# Mutating a nanobody against a DUF6922 protein

The target is a DUF6922 domain-containing protein from the Microgenomates group.

Target sequence: MAKLPSFLKRYFWDVKFSNLDSKKRSTYIIERLLELGNINALHWVFKKYPQTTIKQIICQSPALSKKTANFWSLILDIPKNQIRCLQPDFQKIHKAIWPY

Starting nanobody, numbered sequentially along the chain: DVQLVESGGGLVQPGGSLRLSCAASGRTSSISDMGWFRQAPGKAREFVVAIFLGLIYNDAVSLEGRFTISRDNAKNTVYLQINSLRPEDTAVYYCASGLSDSGGLIDSPSNVDYWGQGTLVTVSS

Structure prediction before any mutation:
Amino acid sequence: MAKLPSFLKRYFWDVKFSNLDSKKRSTYIIERLLELGNINALHWVFKKYPQTTIKQIICQSPALSKKTANFWSLILDIPKNQIRCLQPDFQKIHKAIWPY
Amino acid sequence: DVQLVESGGGLVQPGGSLRLSCAASGRTSSISDMGWFRQAPGKAREFVVAIFLGLIYNDAVSLEGRFTISRDNAKNTVYLQINSLRPEDTAVYYCASGLSDSGGLIDSPSNVDYWGQGTLVTVSS
Repeated sequence: MAKLPSFLKRYFWDVKFSNLDSKKRSTYIIERLLELGNINALHWVFKKYPQTTIKQIICQSPALSKKTANFWSLILDIPKNQIRCLQPDFQKIHKAIWPY
Repeated sequence: DVQLVESGGGLVQPGGSLRLSCAASGRTSSISDMGWFRQAPGKAREFVVAIFLGLIYNDAVSLEGRFTISRDNAKNTVYLQINSLRPEDTAVYYCASGLSDSGGLIDSPSNVDYWGQGTLVTVSS
């Protein structure tokens, strides 16, 4: 089991932290830390995972806030037209596909 | 290997400003963090400020916002702008870098992978 460092525990209040696997739950972990992480957490994310993986998650994630997606678009030089949650009709398409 | 070369130190009057530069060469694509430390005579080397992916981290309380870091990735160079200089800012200023495959923030000397030779800043009393 690929465990997370204990200093990240405060970001994962909604699960049992000891059960998080950094390989099996990578998308969830990356999304949470990109949204909420401090400089230490972000430093860990970018050293733990390939930047290409992080960029792909930013582009495809339905879970990132628009504020967070805009921030990472600037920092990582990701064209905003490649980021799903920043598209003008994102909420309309998302609601139509997942009405619950 | 990475080499770091500082420049821009010198003698300056209280209230003045200086801009320090640190040019990196060698395996620069493997650098993730760059930053600055300083060492006053008879004191331990202390962290000033660093930058990671455009994110700045520093000891804001002790520096009172007088120190600003910037990075030019095309030139592999970081700059330290020091404003409102005081006699207690007199020190040798060292450039520091951390590699992308090493752990930890470079606000601790033990996490620094490469050091520059230092540039002396003297603020007249």

Every structure and outcome here is computed, with variants judged on their predicted interfaces and none measured at the bench.

## CDR2 and CDR3 along the target's helices

The first variant changes the nanobody's Phe52 to Trp and Leu55 to Ile, both in CDR2. Phe52 rests against the target's His43 and Phe46, and Leu55 against Ile39 and Phe71. The variant is a better predicted binder and becomes the incumbent, the design that further mutations build on. Trp52 adds Ile39 and Leu42 to its partners and Ile55 keeps leucine's, though the nanobody's Leu99 loses a backbone hydrogen bond to the target's Lys47. The larger indole ring plausibly covers more hydrophobic surface, but either mutation could be contributing.

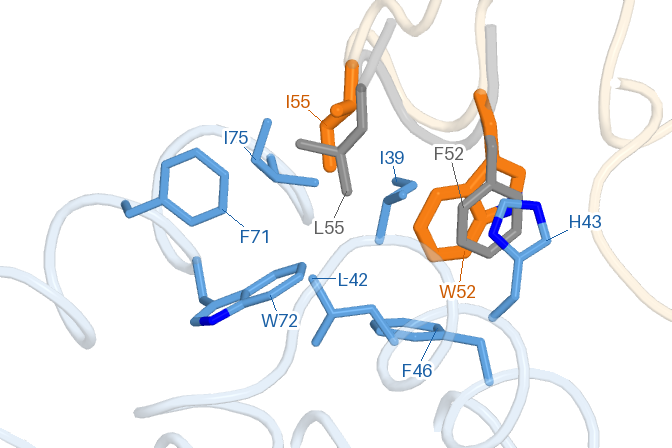
Phe52 to Trp and Leu55 to Ile, with old side chains gray, new ones orange and target residues, including Ile39, His43, Phe46 and Phe71, blue. Here and below, any dashes link polar atoms that lie close in one sampled model; the text counts only contacts that most of the models share.

In CDR3, Ser102 to Asn and Gly103 to Leu replace two residues that only graze the target's Lys47. Predicted affinity is lower. Yet contacts multiply: Asn102 and Leu103 make backbone hydrogen bonds to Lys47 and His43 respectively, and Leu103 leans on Lys47. That lysine also gains a salt bridge with the nanobody's Asp33 and recovers its bond to Leu99. The contacts don't explain the outcome.

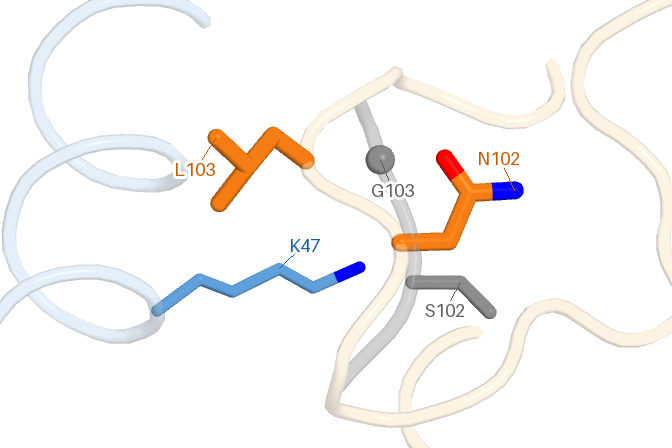
Ser102 to Asn and Gly103 to Leu beside the target's Lys47.

Trp52 to Gly removes the ring lying across the target's Ile39, Leu42, His43 and Phe46. This variant comes out far behind in the prediction, and the model cannot place it with confidence. Glycine has no side chain, so it presumably leaves that greasy patch uncovered.

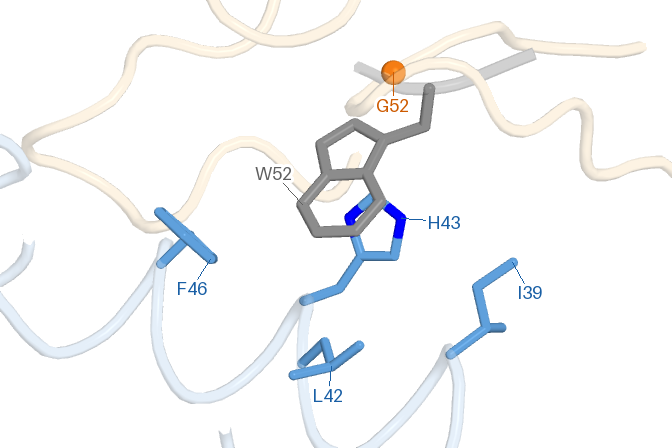
Trp52 to Gly with the target's Ile39, Leu42, His43 and Phe46.

## Around the target's His43

The nanobody's Asp33, in CDR1, both hydrogen-bonds to His43 and presses against it, while Asp101 in CDR3 just brushes Lys47. With Asp33 to His and Asp101 to Thr, predicted binding is sharply reduced. His33 keeps the hydrogen bond but not the packing, and Thr101 has no consistent partner. The nanobody shifts, and its Leu105 loses touch with the target's Asn40. Removing two negative charges near a histidine and a lysine may be part of the cost.

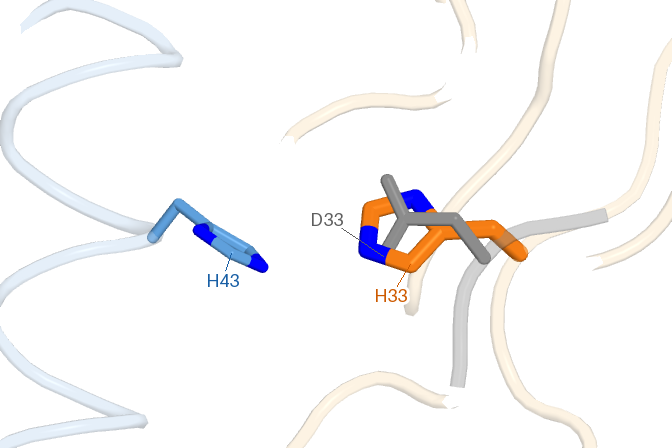
Asp33 to His next to the target's His43.

Asp33 to Ile and Leu105 to Pro alter two neighbors of His43; Leu105, in CDR3, also touches the target's Ile39 and Asn40. The result is a much poorer predicted binder with no reliable pose. Isoleucine's side chain cannot hydrogen-bond and proline constrains the backbone, so either could be responsible.

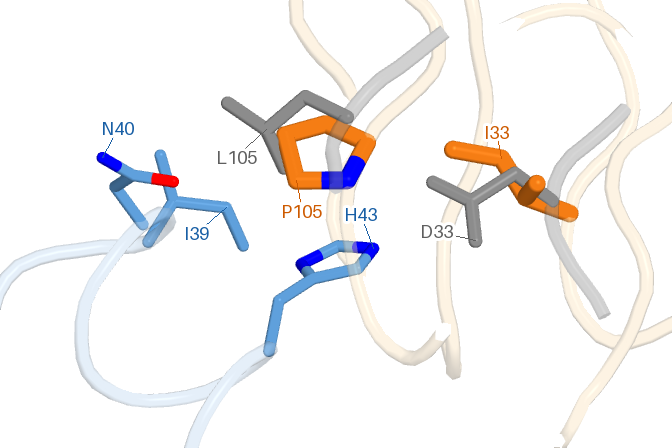
Asp33 to Ile and Leu105 to Pro, laid onto the earlier design's pose, with the target's Ile39, Asn40 and His43.

Asp33 to Asn swaps the acid facing His43 for an amide, and comes with Leu99 to Met at a CDR3 position that has no lasting target contact. By the model, this variant is far less likely to bind, and its placement is uncertain. Asparagine has nearly aspartate's shape, which hints that the charge matters, although Met99 could be disturbing its loop.

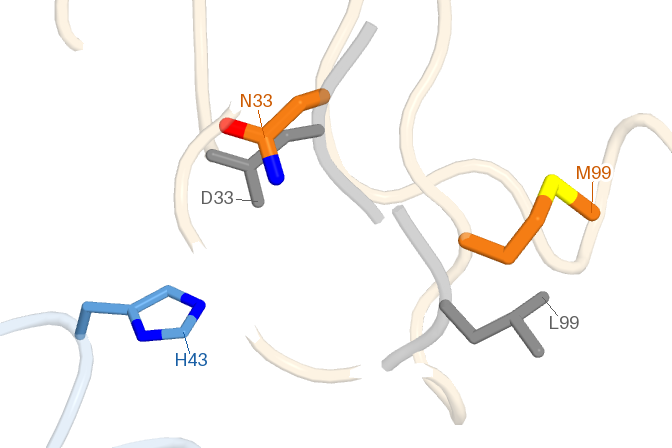
Asp33 to Asn and Leu99 to Met, shown with the target's His43.

Asp33 to Asn is also paired with Leu105 to Phe, putting a ring where leucine meets the target's Ile39, Asn40 and His43. Predicted affinity is much lower, and no convincing complex emerges. Phenylalanine may be too bulky, but the loss of Asp33, shared with the previous three variants, could be enough.

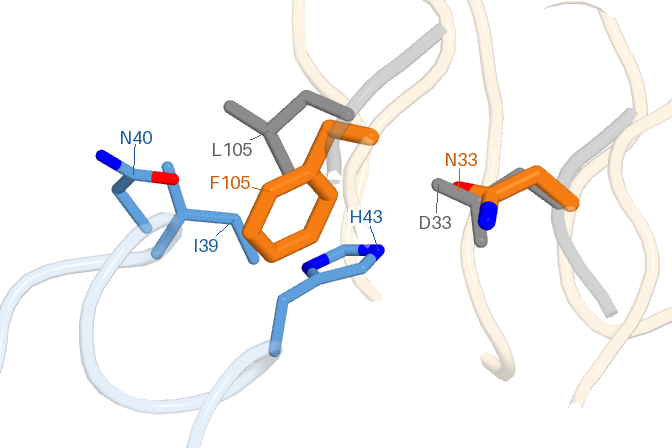
Asp33 to Asn and Leu105 to Phe, overlaid on the earlier pose near the target's Ile39, Asn40 and His43.

Leu105 to Ile, on its own, moves a methyl branch in the side chain facing those same three residues. Predicted binding is improved, and Ile105 joins the incumbent. Its partners are unchanged, while the nanobody's Asp101 gains a backbone hydrogen bond to Lys47. Branching closer to the backbone may fit the helix surface more snugly or steady CDR3.

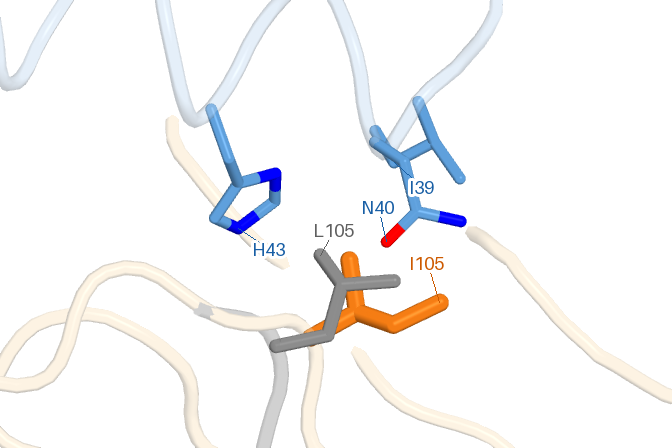
Leu105 to Ile against the target's Ile39, Asn40 and His43.

## The surface around the target's Ile39 and Phe46

The nanobody's Ile55 now touches the target's Ile39, Phe71 and Trp72, and Ser102 still only skims Lys47. Changing Ile55 to Ala and Ser102 to Asp puts the variant far behind in the prediction. It has no trustworthy pose. Alanine is probably too short to reach that hydrophobic cluster, though the added charge may contribute.

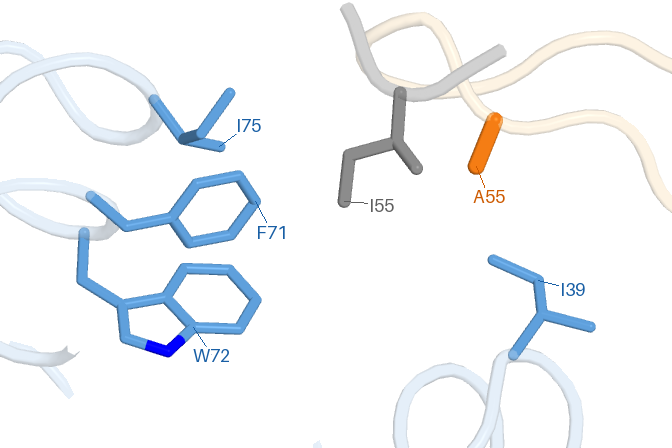
Ile55 to Ala with the target's Ile39, Phe71, Trp72 and Ile75.

Trp52 to Phe restores the starting ring on the patch from Ile39 to Phe46, while Ile55 to Val takes one carbon from the side chain against Ile39, Phe71 and Trp72. Predicted binding is greatly reduced, and the model settles on no clear arrangement. Trimming both side chains likely loosens the hydrophobic packing.

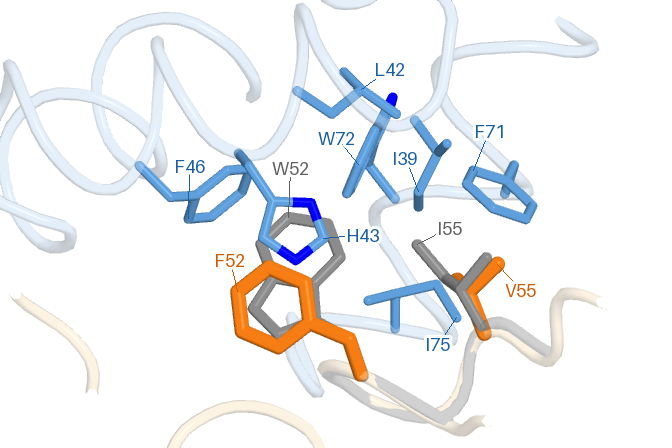
Trp52 to Phe and Ile55 to Val, laid onto the earlier pose, with target residues including Ile39, Phe46, Phe71 and Trp72.

Ile55 to Val is then combined with Tyr57 to Phe, which removes the hydroxyl from another CDR2 residue resting on the target's Ile39. This is a far poorer predicted binder, again without a dependable pose. Both mutations look conservative, so the fit around Ile39 may be exacting, but their effects cannot be separated.

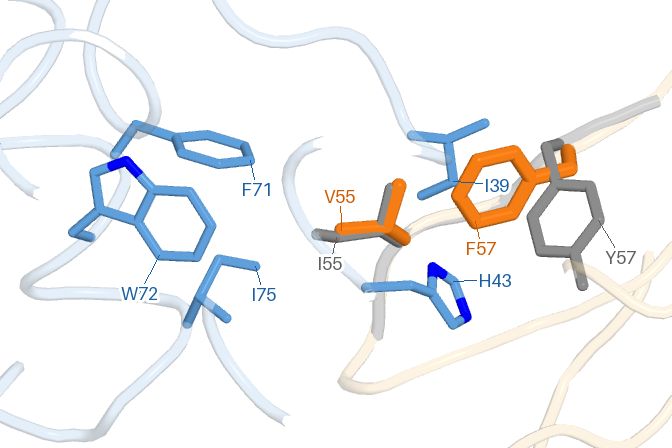
Ile55 to Val and Tyr57 to Phe, placed on the earlier pose near the target's Ile39, Phe71 and Trp72.

Leu53 to Arg changes the CDR2 residue that sits against the target's Phe46. Predicted affinity is far lower, and the complex is left unresolved. A long, charged side chain is probably a poor match for this nonpolar spot.

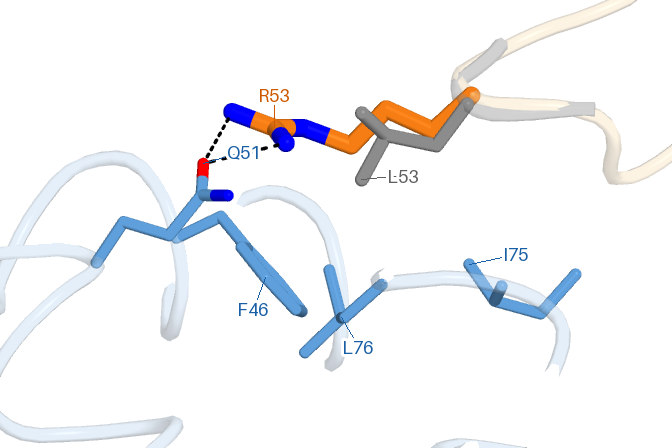
Leu53 to Arg among the target's Phe46, Gln51, Ile75 and Leu76.

Next comes Trp52 to Phe alone, shrinking the ring that spans the target's Ile39, Leu42, His43 and Phe46. The model finds the variant much less likely to bind and cannot position it reliably. The starting design did have a pose with Phe52, so the need for tryptophan's breadth may depend on the surrounding residues, which now include Ile55 and Ile105.

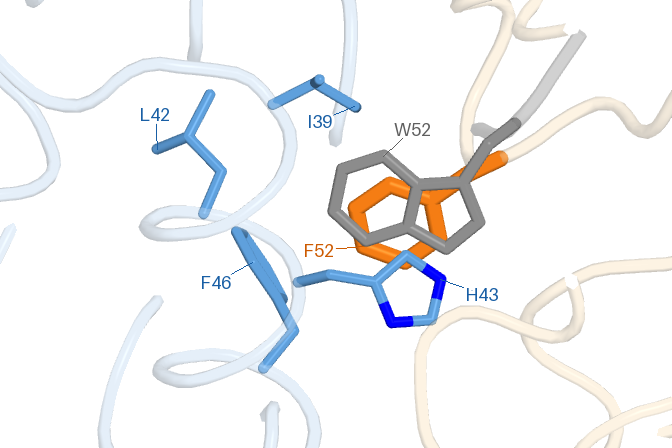
Trp52 to Phe facing the target's Ile39, Leu42, His43 and Phe46.

Trp52 to Tyr offers that patch a different ring, and Ile105 to Ser puts a small polar group where isoleucine meets Ile39, Asn40 and His43. The pair comes out far behind in the prediction. Tyr52 retains three partners but misses Phe46, and Ser105 trades all its packing for a hydrogen bond to Asn40. That bond apparently cannot repay the lost hydrophobic contact.

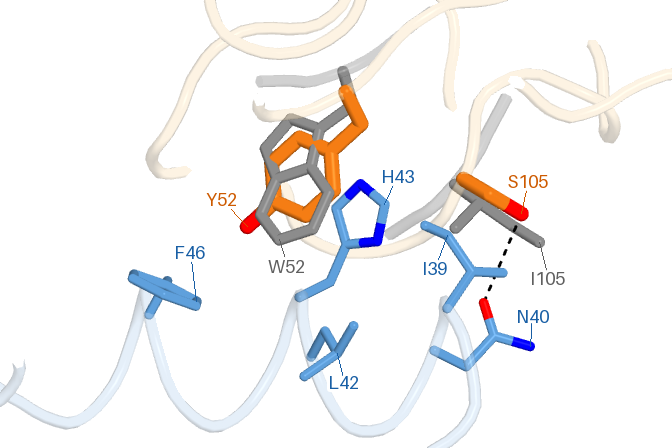
Trp52 to Tyr and Ile105 to Ser with the target's Ile39, Asn40, Leu42, His43 and Phe46.

Trp52 to Gln and Leu53 to Met replace both nanobody residues that touch the target's Phe46. Predicted binding is heavily reduced, with no credible pose. Given the other substitutions at position 52, losing the indole could account for this, so little can be said about methionine.

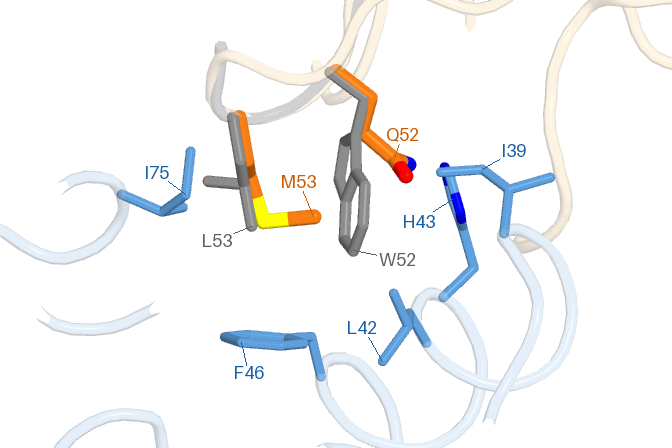
Trp52 to Gln and Leu53 to Met, set on the earlier pose, with target residues including Leu42, His43, Phe46 and Ile75.

## The edges of the interface

Gly54 to Lys adds a side chain at a CDR2 position with no regular target contact, and Asp101 to Glu lengthens the residue whose backbone bonds to Lys47. Predicted affinity is higher, and both mutations enter the incumbent. Lys54 forms a salt bridge with the target's Asp77, hydrogen-bonds to the backbone of Leu74 and lies along Ile75, which the nanobody's Leu53 now reaches too. Glu101 only grazes Lys47. Lysine's greasy stem and charged tip suit a spot where a hydrophobic helix meets an acidic loop residue, making it the likelier contributor, though it is not tested alone.

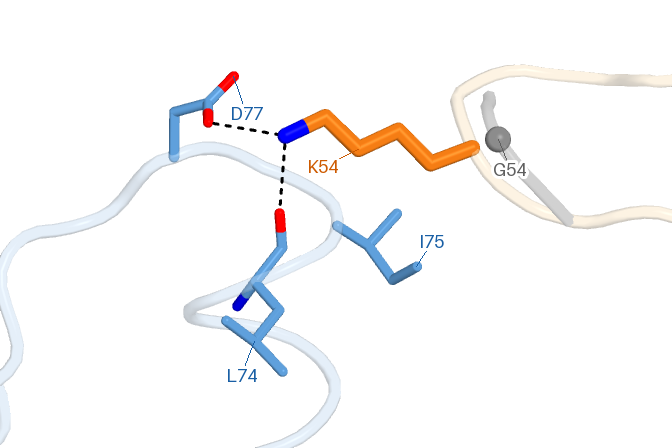
Gly54 to Lys with the target's Leu74, Ile75 and Asp77.

Ile105 to Leu returns the original residue to the site by Ile39, Asn40 and His43, alongside Asp107 to Ile at a CDR3 position with no stable contact. The variant is a much poorer predicted binder. Leu105 misses Asn40, Ile107 scarcely reaches it, and the nanobody's Asp33 loses both its hydrogen bond and its packing with His43. A change in CDR3 thus seems able to unsettle a CDR1 contact.

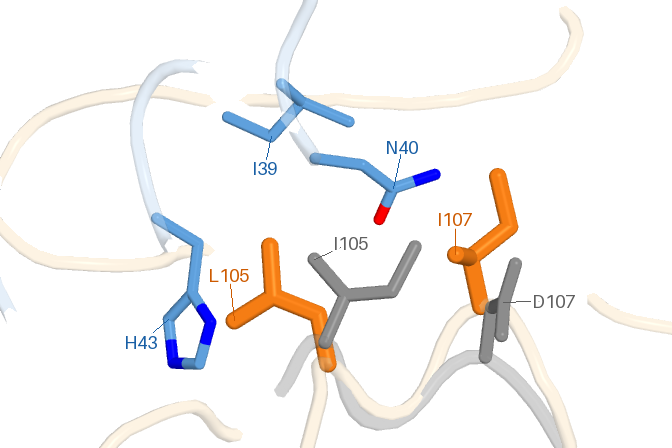
Ile105 to Leu and Asp107 to Ile near the target's Ile39, Asn40 and His43.

## What the target asks of a binder

The best design carries Phe52 to Trp, Gly54 to Lys, Leu55 to Ile, Asp101 to Glu and Leu105 to Ile. It is a far better predicted binder than the starting nanobody, and its interface is modelled with confidence.

Final sequence: DVQLVESGGGLVQPGGSLRLSCAASGRTSSISDMGWFRQAPGKAREFVVAIWLKIIYNDAVSLEGRFTISRDNAKNTVYLQINSLRPEDTAVYYCASGLSESGGIIDSPSNVDYWGQGTLVTVSS

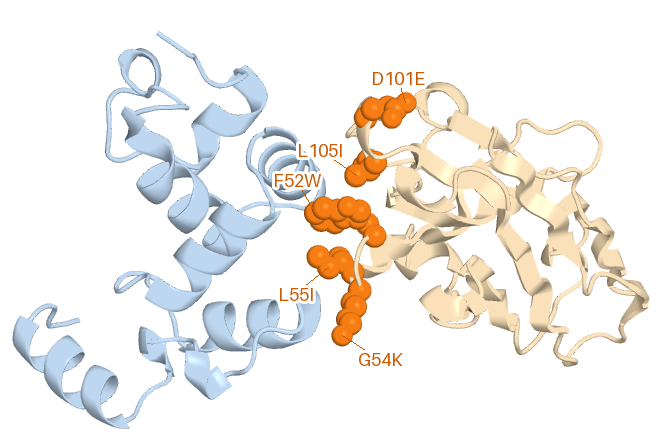
The whole final complex, with the target pale blue, the nanobody pale orange and side chains that differ from the start as orange spheres.

The predictions favor a closely fitted hydrophobic center built from CDR2. The nanobody's Trp52 spans the target's Ile39, Leu42, His43 and Phe46, and Leu53 covers Phe46 and Ile75. Ile55 meets Ile39, Phe71, Trp72 and Ile75, with Tyr57 also on Ile39. From CDR3, isoleucine is the preferred side chain at 105, against Ile39, Asn40 and His43.

Around that center, they favor Asp33 facing the target's His43 and Lys54 reaching its Asp77, although neither position is mutated alone. The backbone of the nanobody's Ser102 bonds to Lys47, but more contacts with that lysine do not guarantee better predicted binding.

The clearest things to avoid are a smaller side chain at 52 and arginine at 53. On the weaker evidence of paired mutations, the predictions also disfavor shortening Ile55, replacing Asp33, and putting proline, phenylalanine or serine at 105.